A binder for this site on the addiction module antidote protein of Enterobacterales faced a mixed surface: oily and aromatic side chains, which favor burial, lay beside charges that are costly to strip of water. The binder was a nanobody, with recognition loops CDR1, CDR2 and CDR3. All structures and binding effects here came from computation rather than measurement.

Target sequence: MKMNKTKEVNSVAANGNFSRSVDHDAAMIAELRADPDYAEIYLQTALEDIYEEGGIPSFLTALRRVVEARGGIGEISKKSGLSRQQLYKTLSESGNPTLSTLTEITRAAGVRLTSSIHI

Starting nanobody: EVQLVESGGGVVQPGRSLRLSCAASGFTFSSYDMHWVRQAPGKGLEWIGNIDIWGSTKYNPSLKSLVTISRDDSTNTLYLQMNSLRAEDTAIYYCAREDQDSTDWVYDQWGKGTLVTVSS

Each mutant was compared with the parent sequence, meaning the best design up to that point. Substitutions were always in the binder.

The first mutant carried D99->S in CDR3, where the aspartate only grazed target R84. Binding under this substitution was predicted to be impaired, and D99 stayed. The mutant had no reliable pose, and so faint an original contact did not explain the loss.

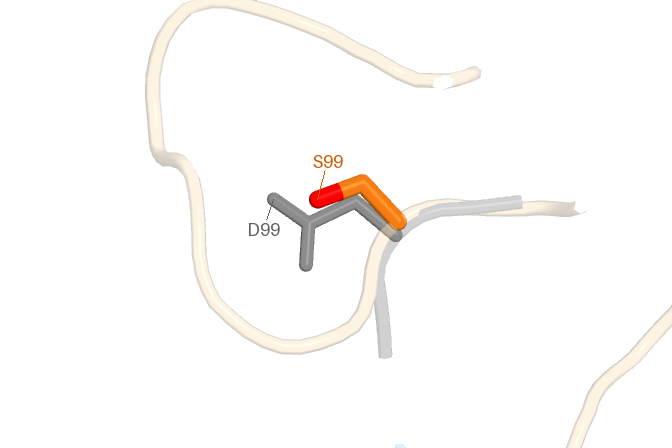
D99->S on the parent's pose, with the old side chain gray, the new one orange and no target residue (blue in close-ups) near enough to draw. Throughout, dashed lines are the polar contacts of just the one model drawn; the text follows the consensus of the predictions, so the two can differ.

I53->V shortened a CDR2 side chain that rested against target Y88. With valine, the binder was expected to bind more tightly, and this became the parent sequence. The pose shifted, and V53 kept the packing while adding a backbone hydrogen bond to Y88. Losing one carbon may have let the loop settle closer to the ring.

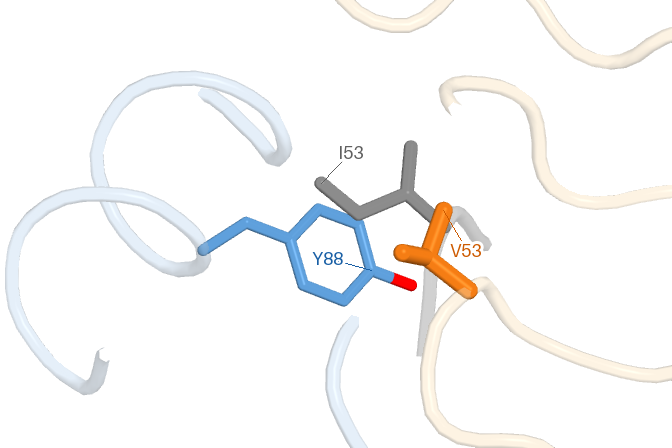
I53->V beside target Y88.

D33->L in CDR1 was paired with N50->D in CDR2. D33 formed a salt bridge with target R84 and both hydrogen-bonded to and packed against target Y88, while N50 had no lasting contact. The predicted effect on binding was strongly negative, and the pair was dropped. No dependable pose emerged. Leucine cannot make aspartate's polar bonds, a plausible cause, though the new charge at 50 may have contributed.

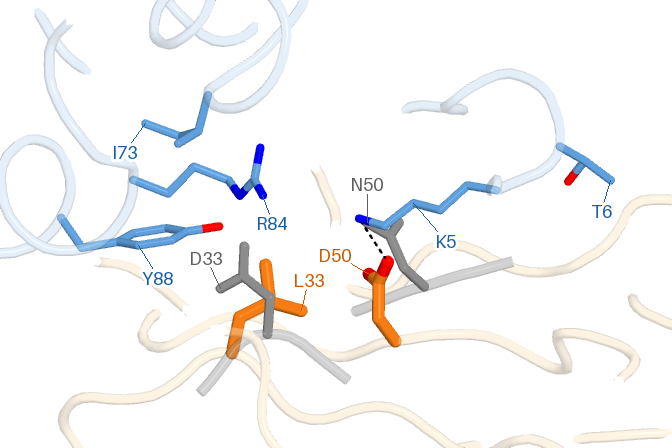
D33->L and N50->D with target residues including I73, R84 and Y88.

Q100->V replaced a CDR3 glutamine that lay against target R84 and shared main-chain hydrogen bonds with R84 and Q85. Modelled binding was greatly impaired in this parent sequence, which kept Q100. The mutant could not be placed with confidence. Since valine can make the same main-chain bonds, the contacts offered no clear explanation.

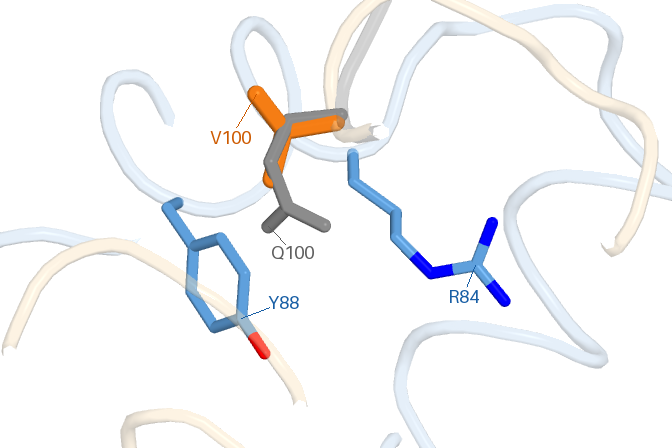
Q100->V near target R84 and Y88.

W54->E in CDR2 came with W105->V in CDR3. W54 nestled among target R64, E68, I73, Y88 and L91, whereas W105 only brushed target M1, K2 and R84. The mutant was expected to bind far less tightly and was discarded. Its pose was uncertain, but trading a broad ring for an acid near E68 probably cost packing and added repulsion. The share due to W105->V could not be separated.

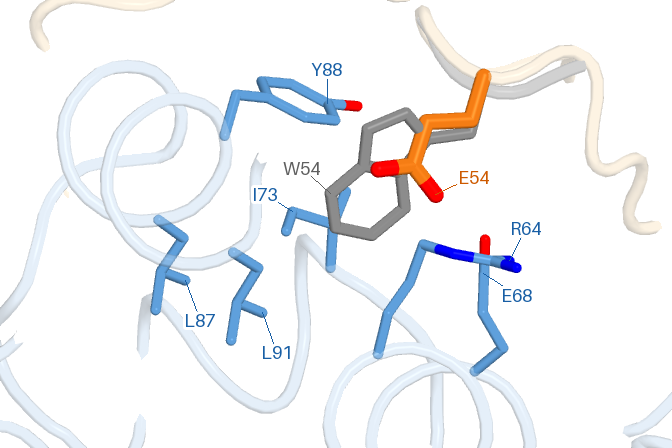
W54->E on the parent's pose, amid target R64, E68, I73, L87, Y88 and L91.

E98->D and D101->T altered two CDR3 acids. E98 leaned on target R84 and formed a salt bridge with it, and D101 skimmed target S83 and Q85. The computed effect on binding was positive, and both were carried forward. D98 kept the salt bridge without the packing, and T101 remained peripheral. A shorter acid might have held the arginine with less strain, but neither substitution was tested alone.

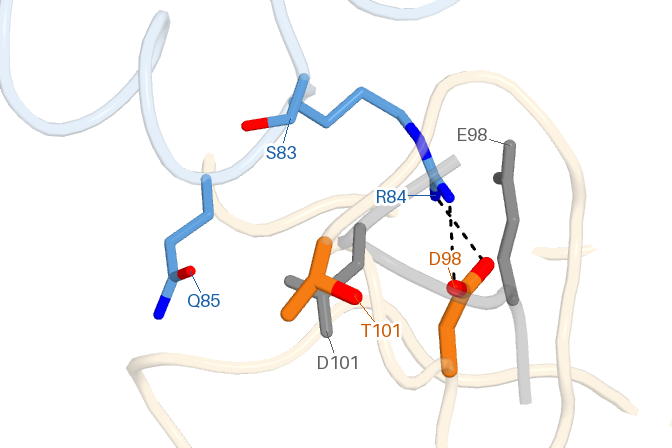
E98->D and D101->T with target S83, R84 and Q85.

V53->Y in CDR2 and S102->R in CDR3 enlarged two small residues. V53 had packing and a backbone hydrogen bond with target Y88, and S102 a backbone hydrogen bond with target R84. Predicted binding was severely impaired, so neither was kept. Those contacts survived in a shifted pose, and binder D99 and T103 even gained backbone hydrogen bonds to R84. The contacts thus did not explain the loss, although crowding was a possibility.

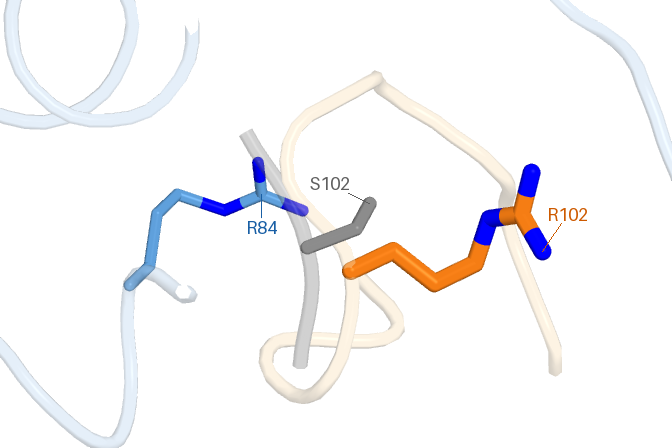
S102->R beside target R84, with the parent laid onto the new pose.

D98->K reversed the charge of the CDR3 residue that paired with target R84. With lysine, the binder was expected to bind much less tightly, and D98 stayed. No trustworthy pose was found. Most likely, an attraction that either acid could supply had become a repulsion.

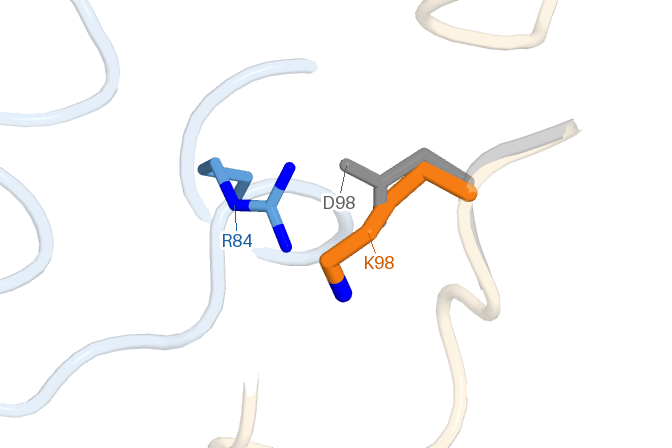
D98->K on the parent's pose, beside target R84.

D99->T and Q100->V were combined in CDR3. D99 now had no steady contact, while Q100 lay against target R84 and Y88 and bonded main chain to main chain with target Q85. The predicted effect on binding was positive, and the pair entered the parent sequence. In a shifted pose, T99 made no stable contact, and V100 packed against R84 and Q85, keeping the bond to Q85. Because Q100->V alone had fared badly, its value apparently depended on its neighbors, whether T99 or the inherited D98 and T101.

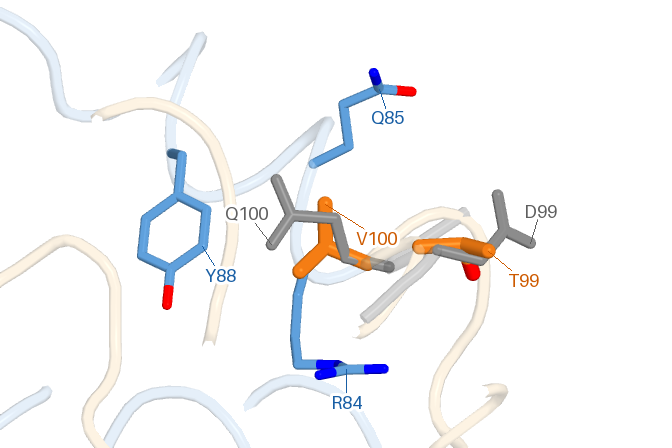
D99->T and Q100->V with target R84, Q85 and Y88.

D52->G in CDR2 accompanied S102->D in CDR3. D52 rested on target I73, and S102 made its backbone hydrogen bond to target R84. Binding was computed to be greatly impaired, and both were rejected. The pose was unresolved. Glycine could have cost packing and loosened CDR2, or aspartate could have fitted poorly in serine's place.

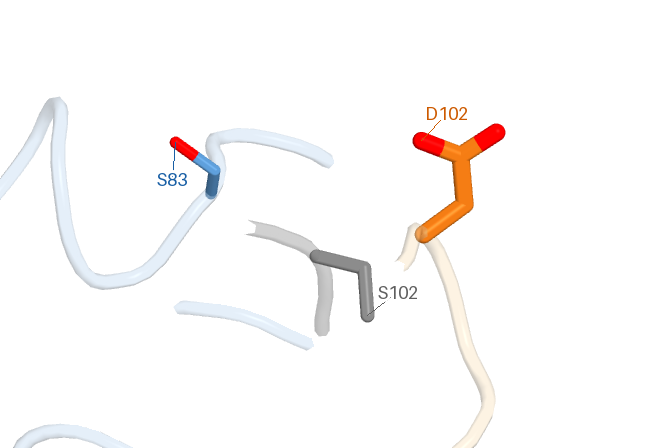
S102->D on the parent's pose, near target S83.

D52->S was tried with T103->E. D52 touched target I73, and T103 in CDR3 sat against target S77, K78 and G81. This binder was expected to bind far less tightly and was set aside. It adopted a different pose, in which S52 hydrogen-bonded to target E68 and E103 had no steady partner. The new bond seemingly could not repay the lost packing.

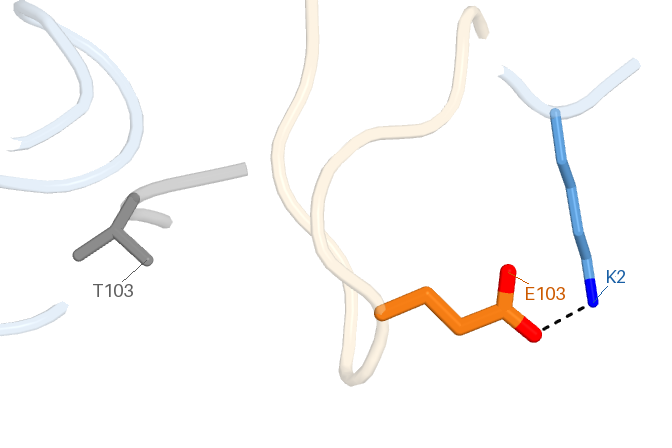
T103->E near target K2, with the parent laid onto the new pose.

V100->E and D104->W both fell in CDR3. V100 packed against target R84 and Q85, and D104 made a backbone hydrogen bond to R84. The modelled effect on binding was strongly negative, leaving the parent sequence unchanged. No convincing pose resulted. Partly burying a charge at 100 or accommodating a large ring at 104 might have distorted the loop.

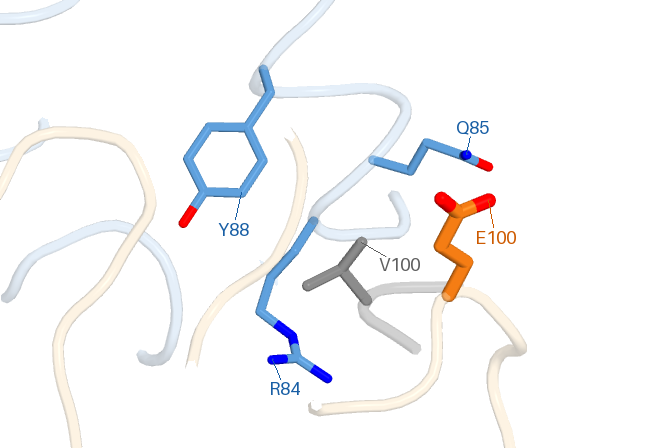
V100->E on the parent's pose, with target R84, Q85 and Y88.

D52->R and V100->N changed the CDR2 contact with target I73 and the CDR3 contact with target R84 and Q85. Predicted binding was sharply impaired, and neither was retained. The binder's placement was uncertain. Arginine may have been too long for its space, or asparagine too polar to stand in for valine.

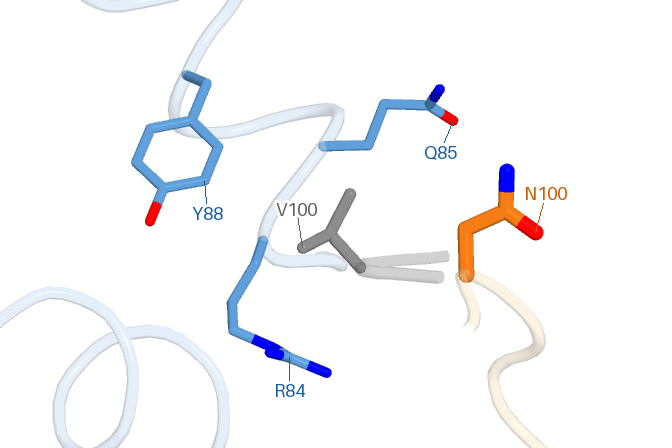
V100->N on the parent's pose, with target R84, Q85 and Y88.

S102->W altered only the CDR3 serine with the backbone hydrogen bond to target R84. With tryptophan, the binder was expected to bind much less tightly, so serine stayed. There was no reliable pose, but this lone substitution suggested little room for bulk.

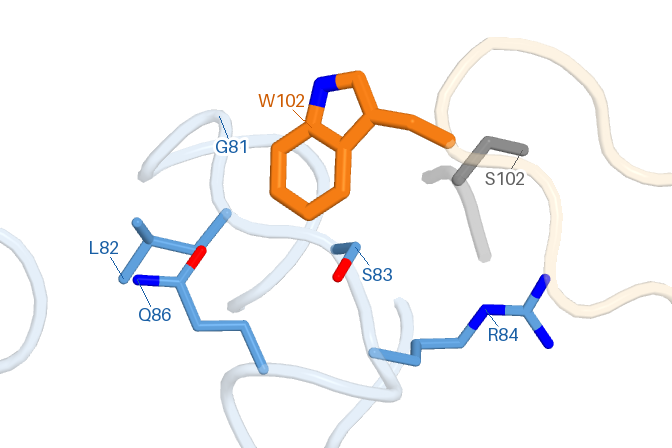
S102->W on the parent's pose, amid target G81, L82, S83, R84 and Q86.

S102->Y put a different ring at the same contact with target R84. The predicted effect was again strongly negative, and the mutant, which lacked a dependable pose, was dropped. Tyrosine also has a hydroxyl, so serine's advantage probably lay in its size.

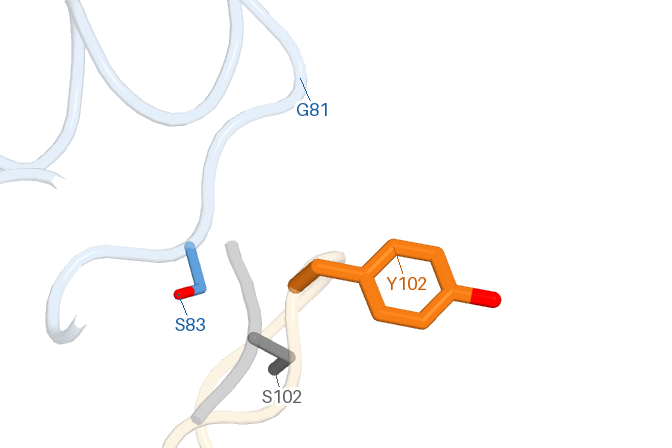
S102->Y on the parent's pose, near target G81 and S83.

T103->F replaced the CDR3 threonine lying against target S77, K78 and G81. Computed binding was greatly impaired, and T103 remained. No pose could be assigned confidently. A surface suited to compact threonine may have offered no pocket for a phenyl ring.

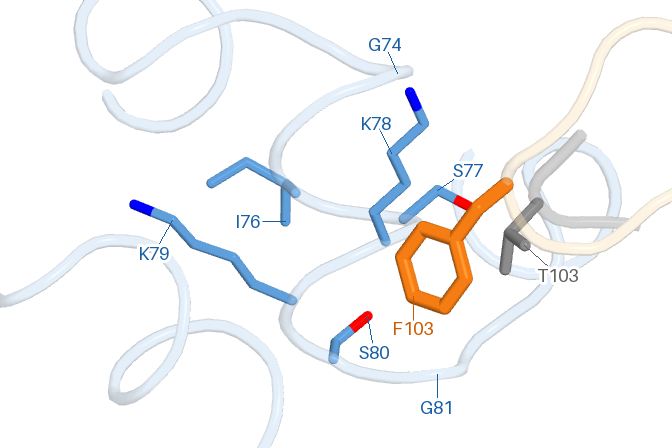
T103->F on the parent's pose, with target residues including S77, K78 and G81.

W54->V shrank the CDR2 tryptophan that now covered target R64, V67, E68, I73, Y88 and L91. With valine, the binder was expected to bind far less tightly, and W54 was kept. The pose was doubtful. Being hydrophobic was apparently not enough, since a small side chain could hardly span this patch.

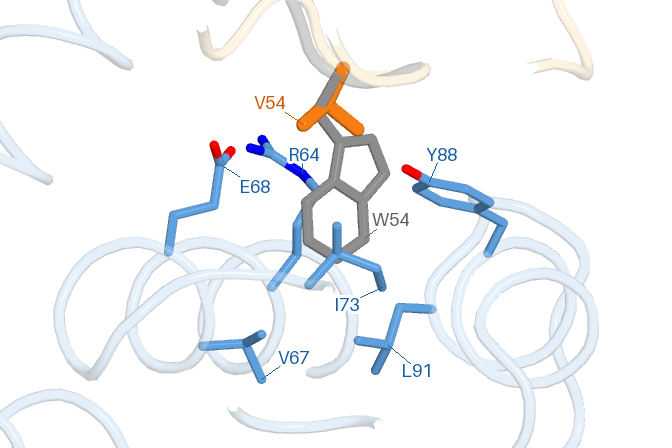
W54->V on the parent's pose, amid target R64, V67, E68, I73, Y88 and L91.

S56->M in CDR2 was joined by D98->Q in CDR3. S56 scarcely reached target E68, whereas D98 held its salt bridge to target R84. The modelled effect on binding was strongly negative, and both were discarded. No clear pose emerged. Losing the charge pair was a likely cause, though methionine's part was not isolated.

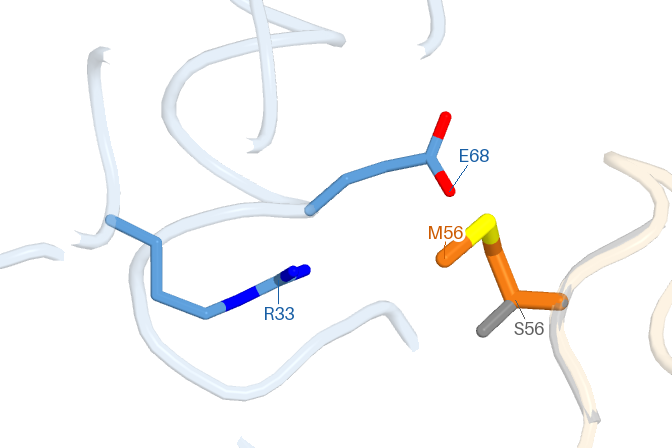
S56->M on the parent's pose, near target R33 and E68.

V100->T and D104->E were conservative CDR3 substitutions, at residues that respectively packed against target R84 and Q85 and made a backbone hydrogen bond to R84. Binding was predicted to be severely impaired, and the parent sequence stood. The mutant had no reliable pose. An added hydroxyl or a longer acid may have been enough to upset a closely fitted loop.

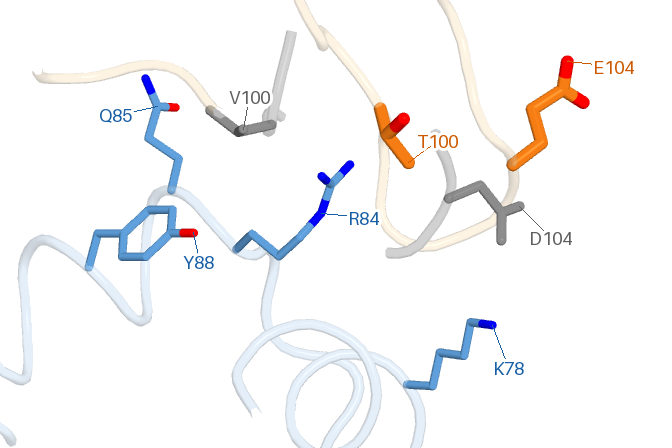
V100->T and D104->E on the parent's pose, with target K78, R84, Q85 and Y88.

The best design overall carried I53->V, E98->D, D99->T, Q100->V and D101->T. It was predicted to bind far better than the starting nanobody, with a confidently modelled interface.

Final sequence: EVQLVESGGGVVQPGRSLRLSCAASGFTFSSYDMHWVRQAPGKGLEWIGNIDVWGSTKYNPSLKSLVTISRDDSTNTLYLQMNSLRAEDTAIYYCARDTVTSTDWVYDQWGKGTLVTVSS

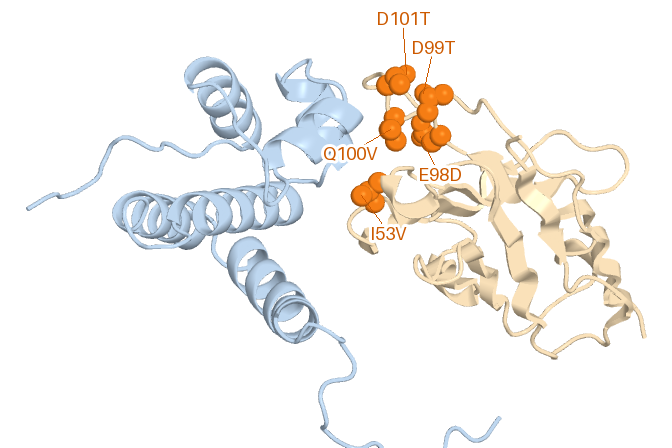
The final complex, with the target pale blue, the binder pale orange and side chains that differ from the start as orange spheres.

The predictions favored a binder that engaged two features of this target. On the patch around target I73, Y88 and L91, they favored the broad ring of binder W54, beside compact V53 and D52. Around target R84, they favored short acids at binder positions 33 and 98 for salt bridges, with backbone hydrogen bonds involving binder S102 and D104. Binder T103 suited the surface at target S77, K78 and G81, while binder V100 was favored only in the loop that also held D98, T99 and T101. The clearest things to avoid in the binder were shrinking W54, placing a positive charge at 98 and adding bulk at 102 or 103.